# Designing a minibinder against a streptococcal ABC transporter ATP-binding protein

The target, an ABC transporter ATP-binding protein from Streptococcus uberis: MDLKLELVNVSKKVDKTEILHHINCCFNEGINGILGANGAGKTTLLNLIINNKKYKGDIFFNNKPFNNININEIGFLPQDFNCFESFSAIEFMDYMAILKGVSKESRKEECEYYLSLVGLNLVSRQKINTFSGGMKQRLGIAQALLNNPKILIFDEPTVGLDPKERLKFRNMLSQLSQNRIVIFSSHIVSDIEEIASSITIIKKGRIEGHGNMESLLLELEGKIWEFVEEVQEKFKPDNDMILISENTQKEKKGFRVYSPIKPYPNAVLVEPKLEDLYIYHFRDEVK

The starting binder, 82 residues long: NEEKAFLKFILIIFEDYLKKLLKKLEKKYEKEDDEYAREIVEGLEKILEAIDSDDDDVIDFDYKDFMPVMEVLFKEIKEELN

This is the structural model for those sequences.
């Protein structure tokens, strides 16, 4: 079965202000990343999928109207997960399993299975308020999987994770994306680049790009340059040039820039990266 | 904020059950002068209004107001579904 969640010309108002503007995108089976700065509309988009109320346009799940989908087809991990801290992890899982409609016959086994999957089986009777941020995140993943939903939504799930925890999360997502639509949001380019097979770039409530990395980077093909100058020299970009990055080693400054034409005789054309595309789209918001 | 986003997600899953619980408690409160039940009824009414709100997904209750309602909800679910 081909799993697909499609948004067609979707607009959403929050407090009488339009936050999402004519969104067109498609999330398929596998790992779908949403990249954008804070305030770009990522959380509003995710909440729209979760709440599925008060929007213009159409949303389809497997080519059928999404508003007919059972909300239990959705597993959700929010950015922060601090409610229920007085519960033990297994108590919380039991209640979530009841809410998600897990059968009485399989409830205990399913809760134990998912706690083991995320490495919390030996601490399942400990209260959530004793858990580290990484442990709370893993508990949030475990509850999101209850009743085997087809859509998993993770809002900024890598914030606060050290490199080892990020690797574990990446490996877990790879397994979870089999026969599921996994959607995760991030403002961290490297997380999207390393994890997602499909990328959606959102800015000020609008889709700026949507597709795999190769197709998105075509926009920058032939336009990313590197060059070196003396440290005491000032970089003076013209109106069409965008500074991507600079570094200083010894007496030289290295520059990476976007330019539609060769900016200097000594500039070398280089392959675009997702970070180049991010800076290109978000240059006005970084200031 | 993001903590309230997860709480709202949970409350949306519960919406039909919250409406049934509200009717059950309103009937009980009408026949009995139970101040605790009245506080829970008022909390439930505000939660249901927040679920339908066009506001920026902010629940306008203090977090402490929500937890007593959640505890009653879990107790009722355990009693009726087990």
């Amino acid at each position: 079965m081909d799993l697909k969640l499609e948004l067609v010309n979707v607009s959403k108002k929050v407090d009488k202000t339009e936050i999402l503007h004519h969104i067109n995108c498609c999330f398929n089976e596998g790992i779908n990343g949403i990249l954008g700065a804070n305030g770009a509309g990522k959380t509003t988009l995710l909440n729209l999928i979760i709440n599925n109320k008060k929007y213009k346009g159409d949303i389809f799940f497997n080519n059928k109207p999404f508003n007919n989908i059972n909300i239990n087809e959705i597993g959700f991990l929010p950015q922060d997960f601090n409610c229920f801290e007085s519960f033990s992890a297994i108590e919380f899982m039991d209640y979530m399993a009841i809410l998600k409609g897990v059968s009485k016959e399989s409830r205990k086994e399913e809760c134990e299975y998912y706690l083991s999957l995320v490495g919390l089986n030996l601490v399942s009777r400990q209260k959530i308020n004793t858990f580290s941020g990484g442990m709370k995140q893993r508990l949030g993943i475990a509850q999101a999987l209850l009743n085997n939903p087809k859509i998993l939504i993770f809002d900024e799930p890598t914030v606060g994770l050290d490199p080892k925890e990020r690797l574990k999360f990446r490996n877990m997502l790879s397994q979870l994306s089999q026969n599921r639509i996994v959607i995760f949001s991030s403002h961290i380019v490297s997380d999207i680049e390393e994890i997602a097979s499909s990328i959606t770039i959102i800015k000020k409530g609008r889709i700026e790009g949507h597709g795999n990395m190769e197709s998105l980077l075509l926009e920058l093909e032939g336009k990313i340059w590197e060059f070196v100058e003396e440290v005491q020299e000032k970089f003076k970009p013209d109106n069409d040039m965008i500074l991507i990055s600079e570094n200083t080693q010894k007496e030289k400054k290295g520059f990476r820039v976007y330019s539609p034409i060769k900016p200097y005789p000594n500039a070398v054309l280089v392959e675009p990266k997702l970070e180049d595309l991010y800076i290109y789209h978000f240059r006005d918001e970084v200031k | 904020n993001e903590e309230k986003a997860f709480l709202k997600f949970i409350l949306i899953i519960f919406e039909d059950y919250l409406k049934k619980l509200l009717k059950k408690l309103e009937k009980k409160y009408e026949k009995e002068d139970d101040e605790y039940a009245r506080e829970i009824v008022e909390g439930l009414e505000k939660i249901l209004e927040a679920i339908d709100s066009d506001d920026d997904d902010v629940i306008d209750f203090d977090y402490k107001d929500f937890m007593p309602v959640m505890e009653v909800l879990f107790k009722e679910i355990k009693e009726e579904l087990n």

The site is largely hydrophobic. Binder helix 1 lies across target Ile50, Ile71, Phe76, Phe81, Phe84 and Leu99. Helix 2 sits by the target's charged Asp15, Lys53 and Lys54, and helix 3 reaches target Tyr95 and Ile98.

All structures and binding effects here are computed estimates that experiments would have to confirm. Substitutions are always in the binder, and each mutant is made from the best design so far, the working design.

## F6W, I10L and I51V

Binder Phe6 sits among target Pro78, Phe81, Phe84, Phe92 and Gln143, Ile10 touches target Met96, and Ile51 grazes target Asn51 and Lys53. These substitutions leave the predicted grip about as it was, and the starting design stays.

Trp6 trades target Gln143 for Phe76, Leu10 adds target Phe84, and Val51 still only grazes. Conservative hydrophobic swaps seem tolerated.

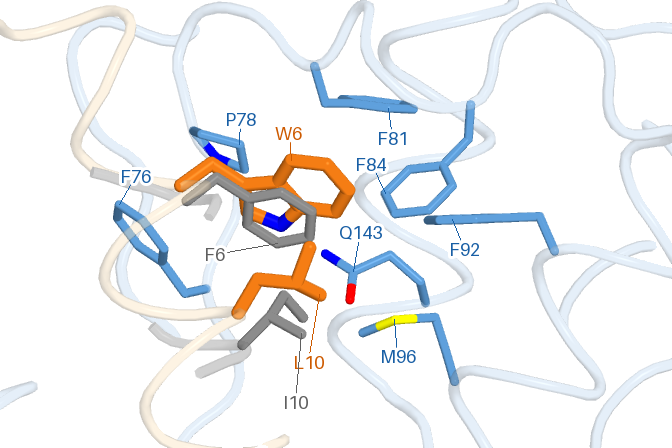
F6W and I10L near target Phe76, Phe84 and Met96, with old side chains gray, new ones orange and target residues blue. Each close-up shows one of several predicted models, with close polar atoms joined by dashes; the description keeps to bonds found in a majority of the models.

## E2S, I13L and Y17Q

Binder Glu2 touches target Gln79 near the like-charged Asp80. Ile13 meets target Ile71, while Tyr17 has no steady partner. Relative to the working design, this mutant is predicted to bind better, and it takes over.

Ser2 hydrogen-bonds to target Asp155 and the Gln79 backbone, Leu13 adds target Leu99, and Gln17 stays free. Relieved repulsion and extra packing may both contribute.

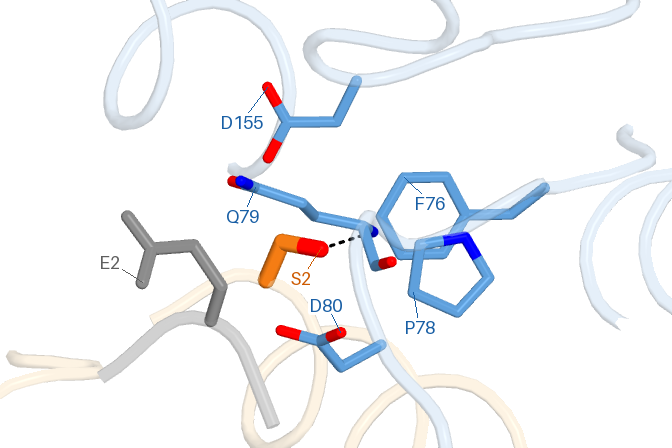
E2S beside target Gln79, Asp80 and Asp155.

## F9Y, E49V and Y63Q

Binder Phe9 nestles among target Ile50, Ile71, Ile74 and Phe76. Tyr63 touches target Cys83, and Glu49 has no lasting contact. Set against the working design, the mutant is computed to bind about equally and is not kept.

Tyr9 hydrogen-bonds to target Lys100 and the Ile74 backbone, while Val49 and Gln63 go unpartnered. Binder Ser2 also loses its bond to target Asp155, so gains and losses may cancel.

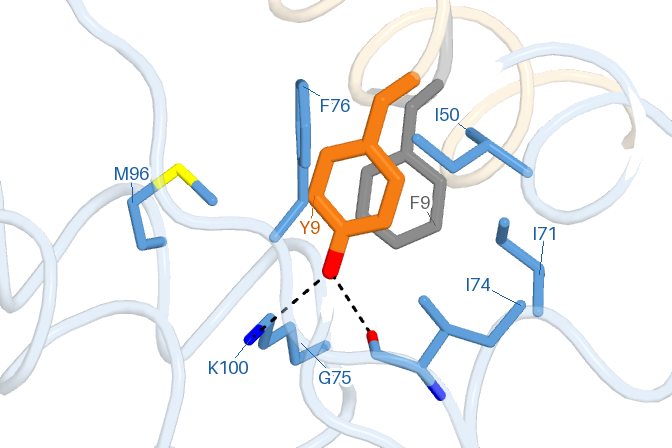
F9Y among target Ile74, Phe76 and Lys100.

## E3Q, D60L, F74N and L81Q

Binder Glu3 hydrogen-bonds to the backbone of target Asn82 and Cys83, Phe74 rests on target Tyr95, and Leu81's backbone bonds to target Lys104. Asp60 is unengaged. With these substitutions installed, we expect an inferior binder, so they are dropped.

No reliable pose emerges, leaving no contacts to interpret. Making two hydrophobic helix 3 residues polar is one possible cause.

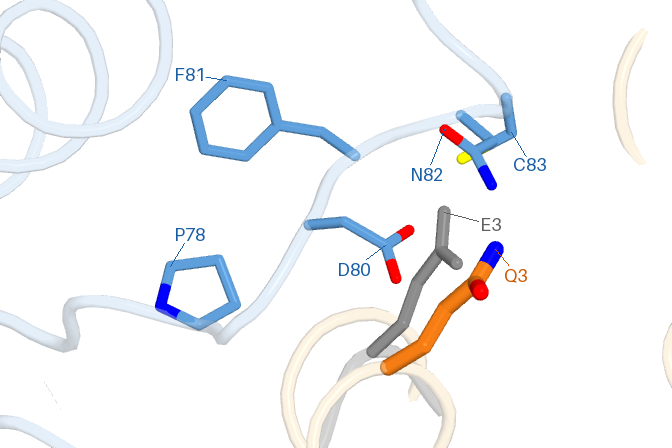
E3Q by target Asp80, Asn82 and Cys83.

## A5M, M70L, E71H and F74H

Binder Ala5 only brushes target Asn47, Asn51 and Phe76, and Phe74 rests on target Tyr95. Met70 and Glu71 currently lack steady partners. When these substitutions are introduced, predicted binding improves, giving a new working design.

Met5 reaches target Thr43, Asn47 and Phe76. On helix 3, Leu70 meets target Phe84, Tyr95 and Leu99, His71 hydrogen-bonds to target Tyr95, and His74 spans target Tyr95, Ile98 and Leu99. Broader coverage probably helps, though no single substitution can be credited.

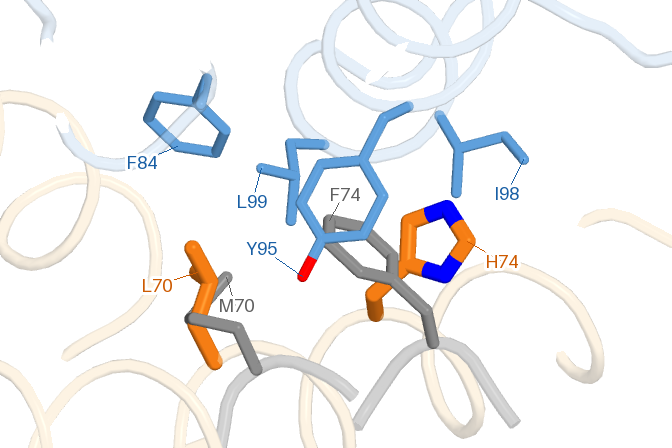
F74H and M70L against target Phe84, Tyr95, Ile98 and Leu99.

## F6W, L7R, D55N and L70A

Binder Phe6 occupies the target's aromatic cluster, Leu7 touches target Cys83, Asp55 sits by target Asp15, and Leu70 covers target Phe84, Tyr95 and Leu99. The substitutions greatly loosen the modelled grip and are discarded.

The binder cannot be placed with confidence. Since Trp6 was tolerated earlier, suspicion falls more on the charge at 7 or the lost bulk at 70.

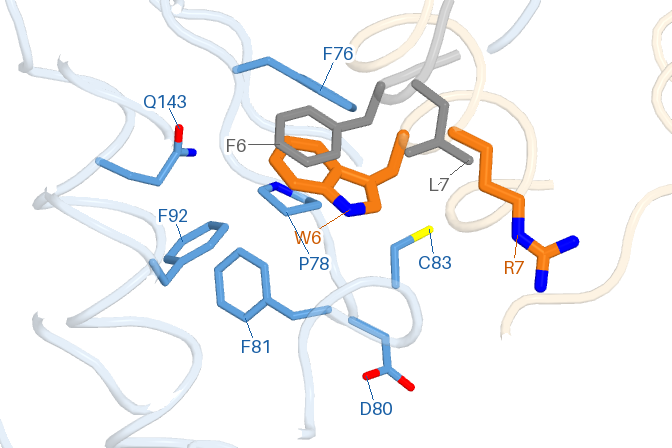
F6W and L7R near target Phe76, Phe81 and Cys83.

## N1A, F14L and K78V

Binder Phe14 touches target Leu99, Lys78 lies on target Ile98, and Asn1 is free. Relative to the working design, the mutant is predicted to bind far worse and is set aside.

Ala1 stays free and Leu14 still meets target Leu99, but Val78 scarcely reaches target Ile98. Binder His71 loses its bond to target Tyr95, and Glu15 its salt bridge to target Lys53. Smaller side chains may unsettle helix 3, though the contacts hardly explain so large a drop.

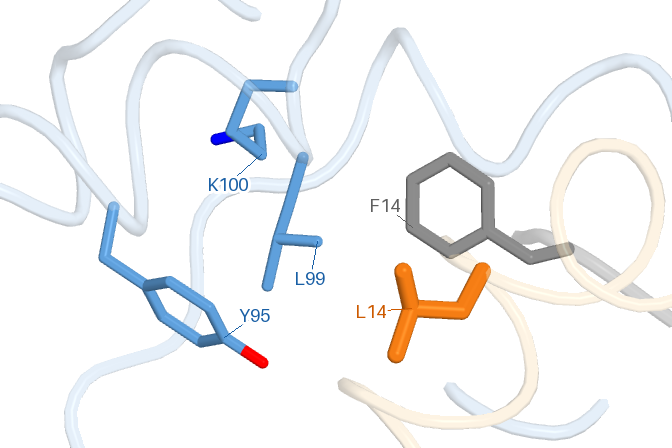
F14L beside target Tyr95 and Leu99.

## F14I, D54E and H74N

Binder Phe14 contacts target Leu99, Asp54 contacts target Lys54, and His74 spans target Tyr95, Ile98 and Leu99. The computed comparison has the mutant binding more weakly, so the working design stands.

Ile14 and Glu54 keep their partners, but Asn74 retains only target Tyr95. Asparagine may be too small to cover this patch.

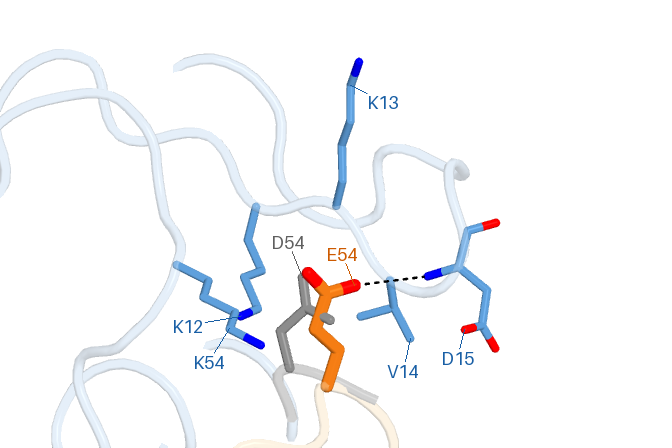
D54E near target Asp15 and Lys54.

## M5A, F9Y and D56N

Binder Met5 lies along target Thr43, Asn47 and Phe76, Phe9 fills its hydrophobic pocket, and Asp56 hydrogen-bonds to target Asn47. With these substitutions in place, the binder is predicted to be inferior and is not retained.

Ala5 touches only target Phe76, and Asn56 disengages. Tyr9 bonds to the target's Ile74 backbone but misses Lys100, Ile50 and Ile71. Helix 1 may seat less well without Met5.

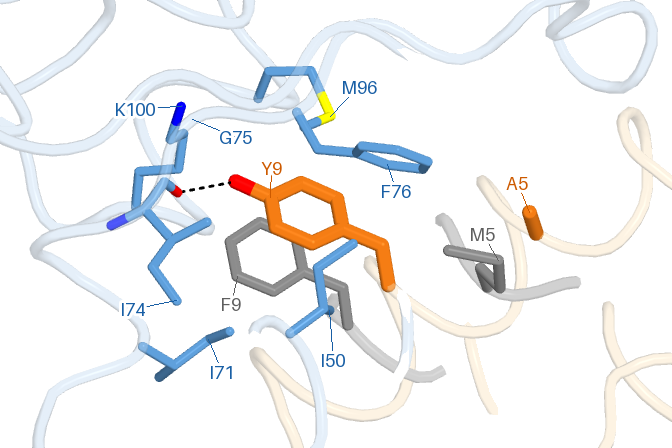
F9Y and M5A around target Ile50, Ile74 and Phe76.

## M5I, V58P and H74Y

Binder Met5 and His74 hold the contacts just described, and Val58 has no steady one. Introducing these substitutions weakens predicted binding, and the working design remains.

Ile5 keeps only target Phe76, Tyr74 loses target Leu99, and Pro58 stays free. Branched isoleucine seems to lack methionine's reach, and a larger ring at 74 adds no contact.

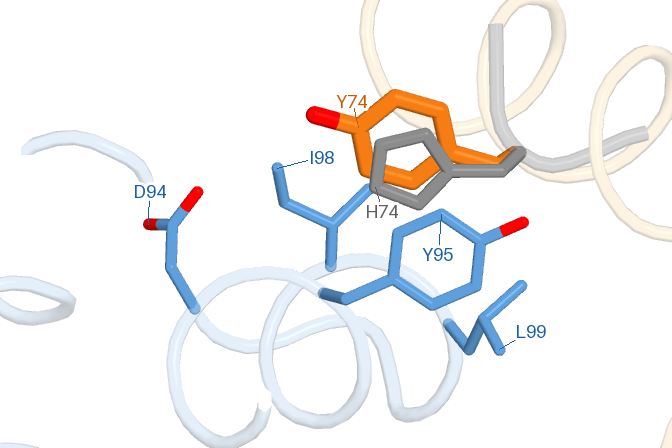
H74Y near target Tyr95, Ile98 and Leu99.

## F9Y, D54Y and N82D

Binder Phe9 sits among target Ile50, Ile71, Ile74 and Phe76. Asp54 touches target Lys54, and Asn82 touches target Lys104. These substitutions tighten the predicted grip and are carried forward.

Tyr9 keeps all that packing and hydrogen-bonds to target Lys100 and the Ile74 backbone. Asp82 forms a salt bridge with target Arg107, while Tyr54 has no steady partner. Tyr9 has now accompanied a tie, a loss and a gain, so its value probably depends on the surrounding substitutions.

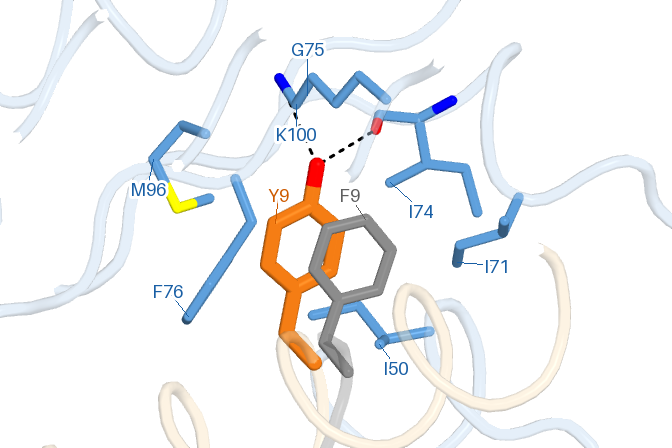
F9Y with target Ile50, Ile74, Phe76 and Lys100.

## E3L, Y9M and D57Y

Binder Glu3 bonds to the backbone of target Asn82 and Cys83, close to target Asp80. Tyr9 packs and hydrogen-bonds in its pocket, and Asp57 skims target Asp15. Compared with the working design, the mutant is expected to bind far worse and is rejected.

Leu3 touches target Asp80 and Phe81, and Tyr57 finds target Val14. Met9 keeps only target Ile50 and Phe76. Losing the ring and its hydroxyl is a likely cost.

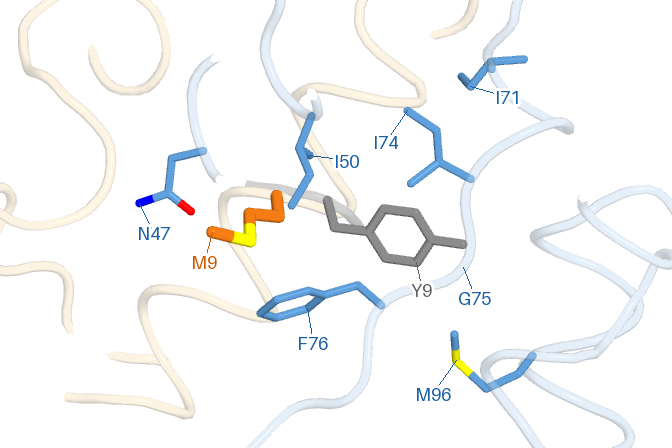
Y9M near target Ile50, Ile74 and Phe76.

## Y9T, E15H and H71E

Binder Tyr9 bonds to target Ile74 and Lys100, Glu15 brushes target Lys53, and His71 engages target Phe87 and Tyr95. Here the prediction is much weaker binding than the working design, which stays.

No trustworthy pose is found. Threonine is probably too small for the pocket, and Glu71 had no steady contact earlier, but their effects cannot be separated.

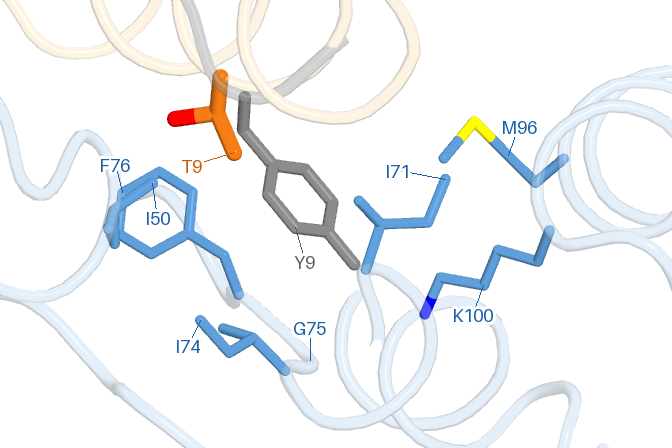
Y9T by target Ile74, Phe76 and Lys100.

## K8T, D56L and D82Q

Binder Lys8 touches target Asn51, Asp56 grazes target Asn47, and Asp82 pairs with target Arg107. With these substitutions, the binder is predicted to be far inferior, and they are abandoned.

Thr8 keeps its partner and Leu56 has none. Gln82 bonds through the backbone to target Lys104 but cannot form the salt bridge. The lost charge may matter, though earlier working designs managed with neutral Asn82.

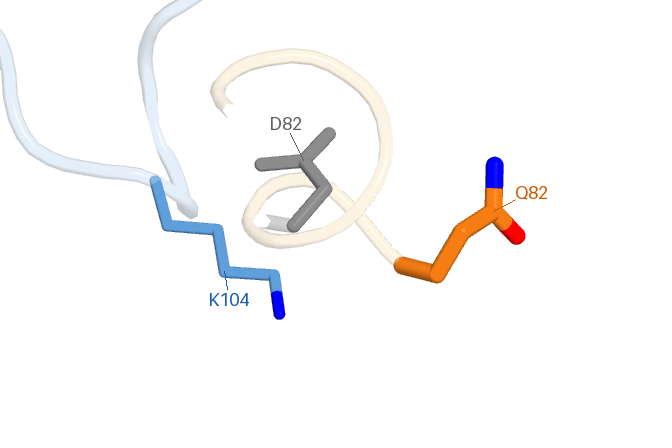
D82Q near target Lys104, with the old binder laid onto the new pose.

## Y9I, I10M and F14Y

Binder Tyr9 fills its pocket, Ile10 touches target Phe84, and Phe14 lies on target Tyr95 and Leu99. When these substitutions are made, computed binding falls sharply, so none is kept.

The pose shifts. Ile9 touches only target Ile50 and Asn51, Met10 adds target Met96 and Leu99, and Tyr14 loses target Tyr95. An aromatic ring at 9 may be what holds helix 1 in place.

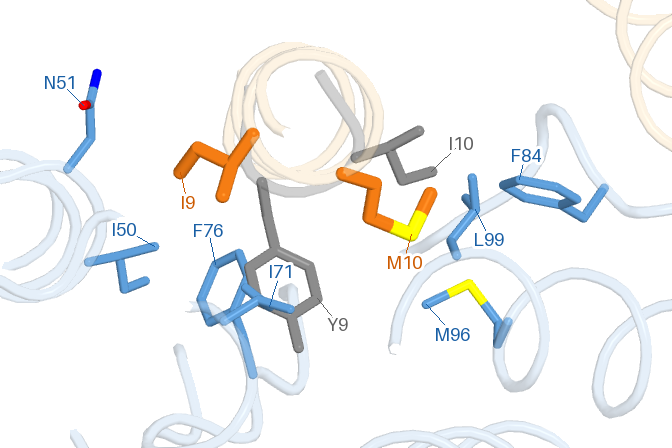
Y9I and I10M near target Ile50, Asn51, Phe84 and Met96.

## E3Q, M5I, I12R and F14M

Binder Glu3 bonds to the target's Asn82 and Cys83 backbone, and Met5 covers target Leu46, Asn47 and Phe76. Ile12 meets target Ile50, Asn51 and Ile71, and Phe14 meets target Tyr95 and Leu99. The substitutions loosen the predicted grip and are left behind.

Gln3 keeps the bond to target Asn82, Ile5 loses target Leu46, and Met14 loses target Tyr95. Arg12 touches target Ile71 but lies near the like-charged Lys53. Thinner packing and repulsion could both contribute.

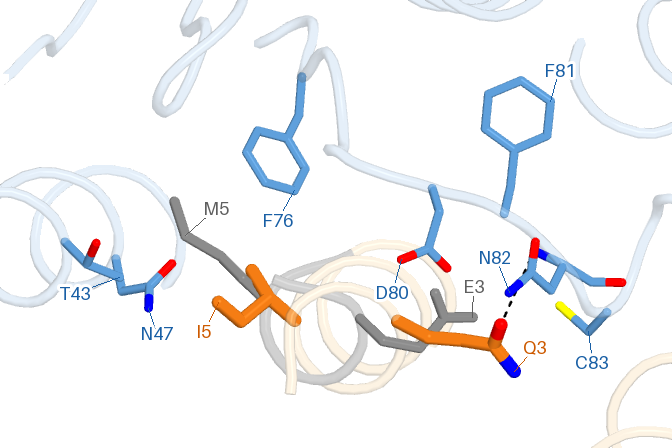
E3Q and M5I near target Asn47, Phe76, Asn82 and Cys83.

## E3L, I12R and D55L

Binder Glu3 sits near the acidic target Asp80 while bonding to the neighbouring backbone. Ile12 meets target Ile50, Asn51 and Ile71, and Asp55 is unengaged. Relative to the working design, this mutant is predicted to bind better and replaces it.

Leu3 lies on target Asp80, Phe81 and Cys83 without charge repulsion. Arg12 now hydrogen-bonds to the backbone of target Ile50, Asn51 and Asn68, and Leu55 contacts target Asn51, including a backbone hydrogen bond. Leu3 and Arg12 each appeared in a poorer mutant, so any benefit seems to depend on context.

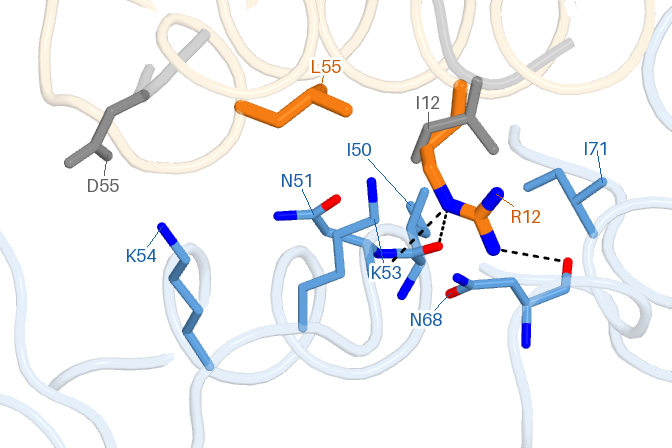
I12R and D55L around target Ile50, Asn51 and Asn68.

## What this target wants from a binder

The best design overall is this last mutant: NSLKMFLKYILRLFEDQLKKLLKKLEKKYEKEDDEYAREIVEGLEKILEAIDSYLDDVIDFDYKDFMPVLHVLHKEIKEELD

It is predicted to bind far better than the start, with a confidently modelled interface.

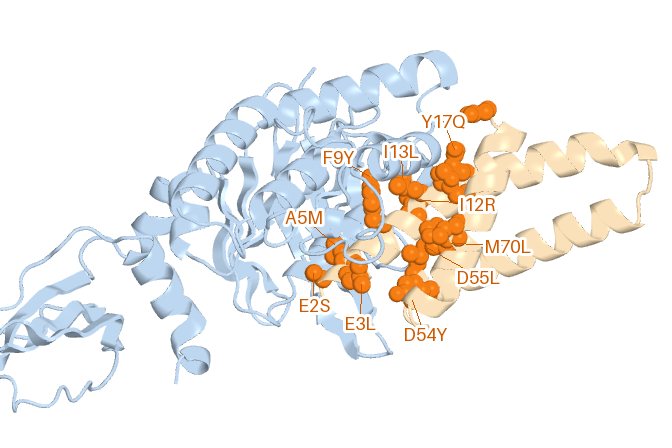
The final complex, with the target pale blue, the binder pale orange and side chains that differ from the start as orange spheres.

The predictions favor a hydrophobic face on binder helix 1: long, flexible Met5, an aromatic at 6, Tyr9 reaching the target's Ile74 backbone and Lys100, aliphatic residues at 10 and 13, and Phe14 on target Leu99. On helix 3 they favor His71 and His74 around target Tyr95, with Lys78 on target Ile98.

At the rim, they favor uncharged Ser2 and Leu3 beside target Asp80, Asp82 facing target Arg107, and Arg12 where it can bond to the target backbone.

They argue against non-aromatic residues at 9, shorter side chains at 5, replacing Phe14 and putting asparagine at 74. Because every mutant combines substitutions, these preferences are inferences about residues in context.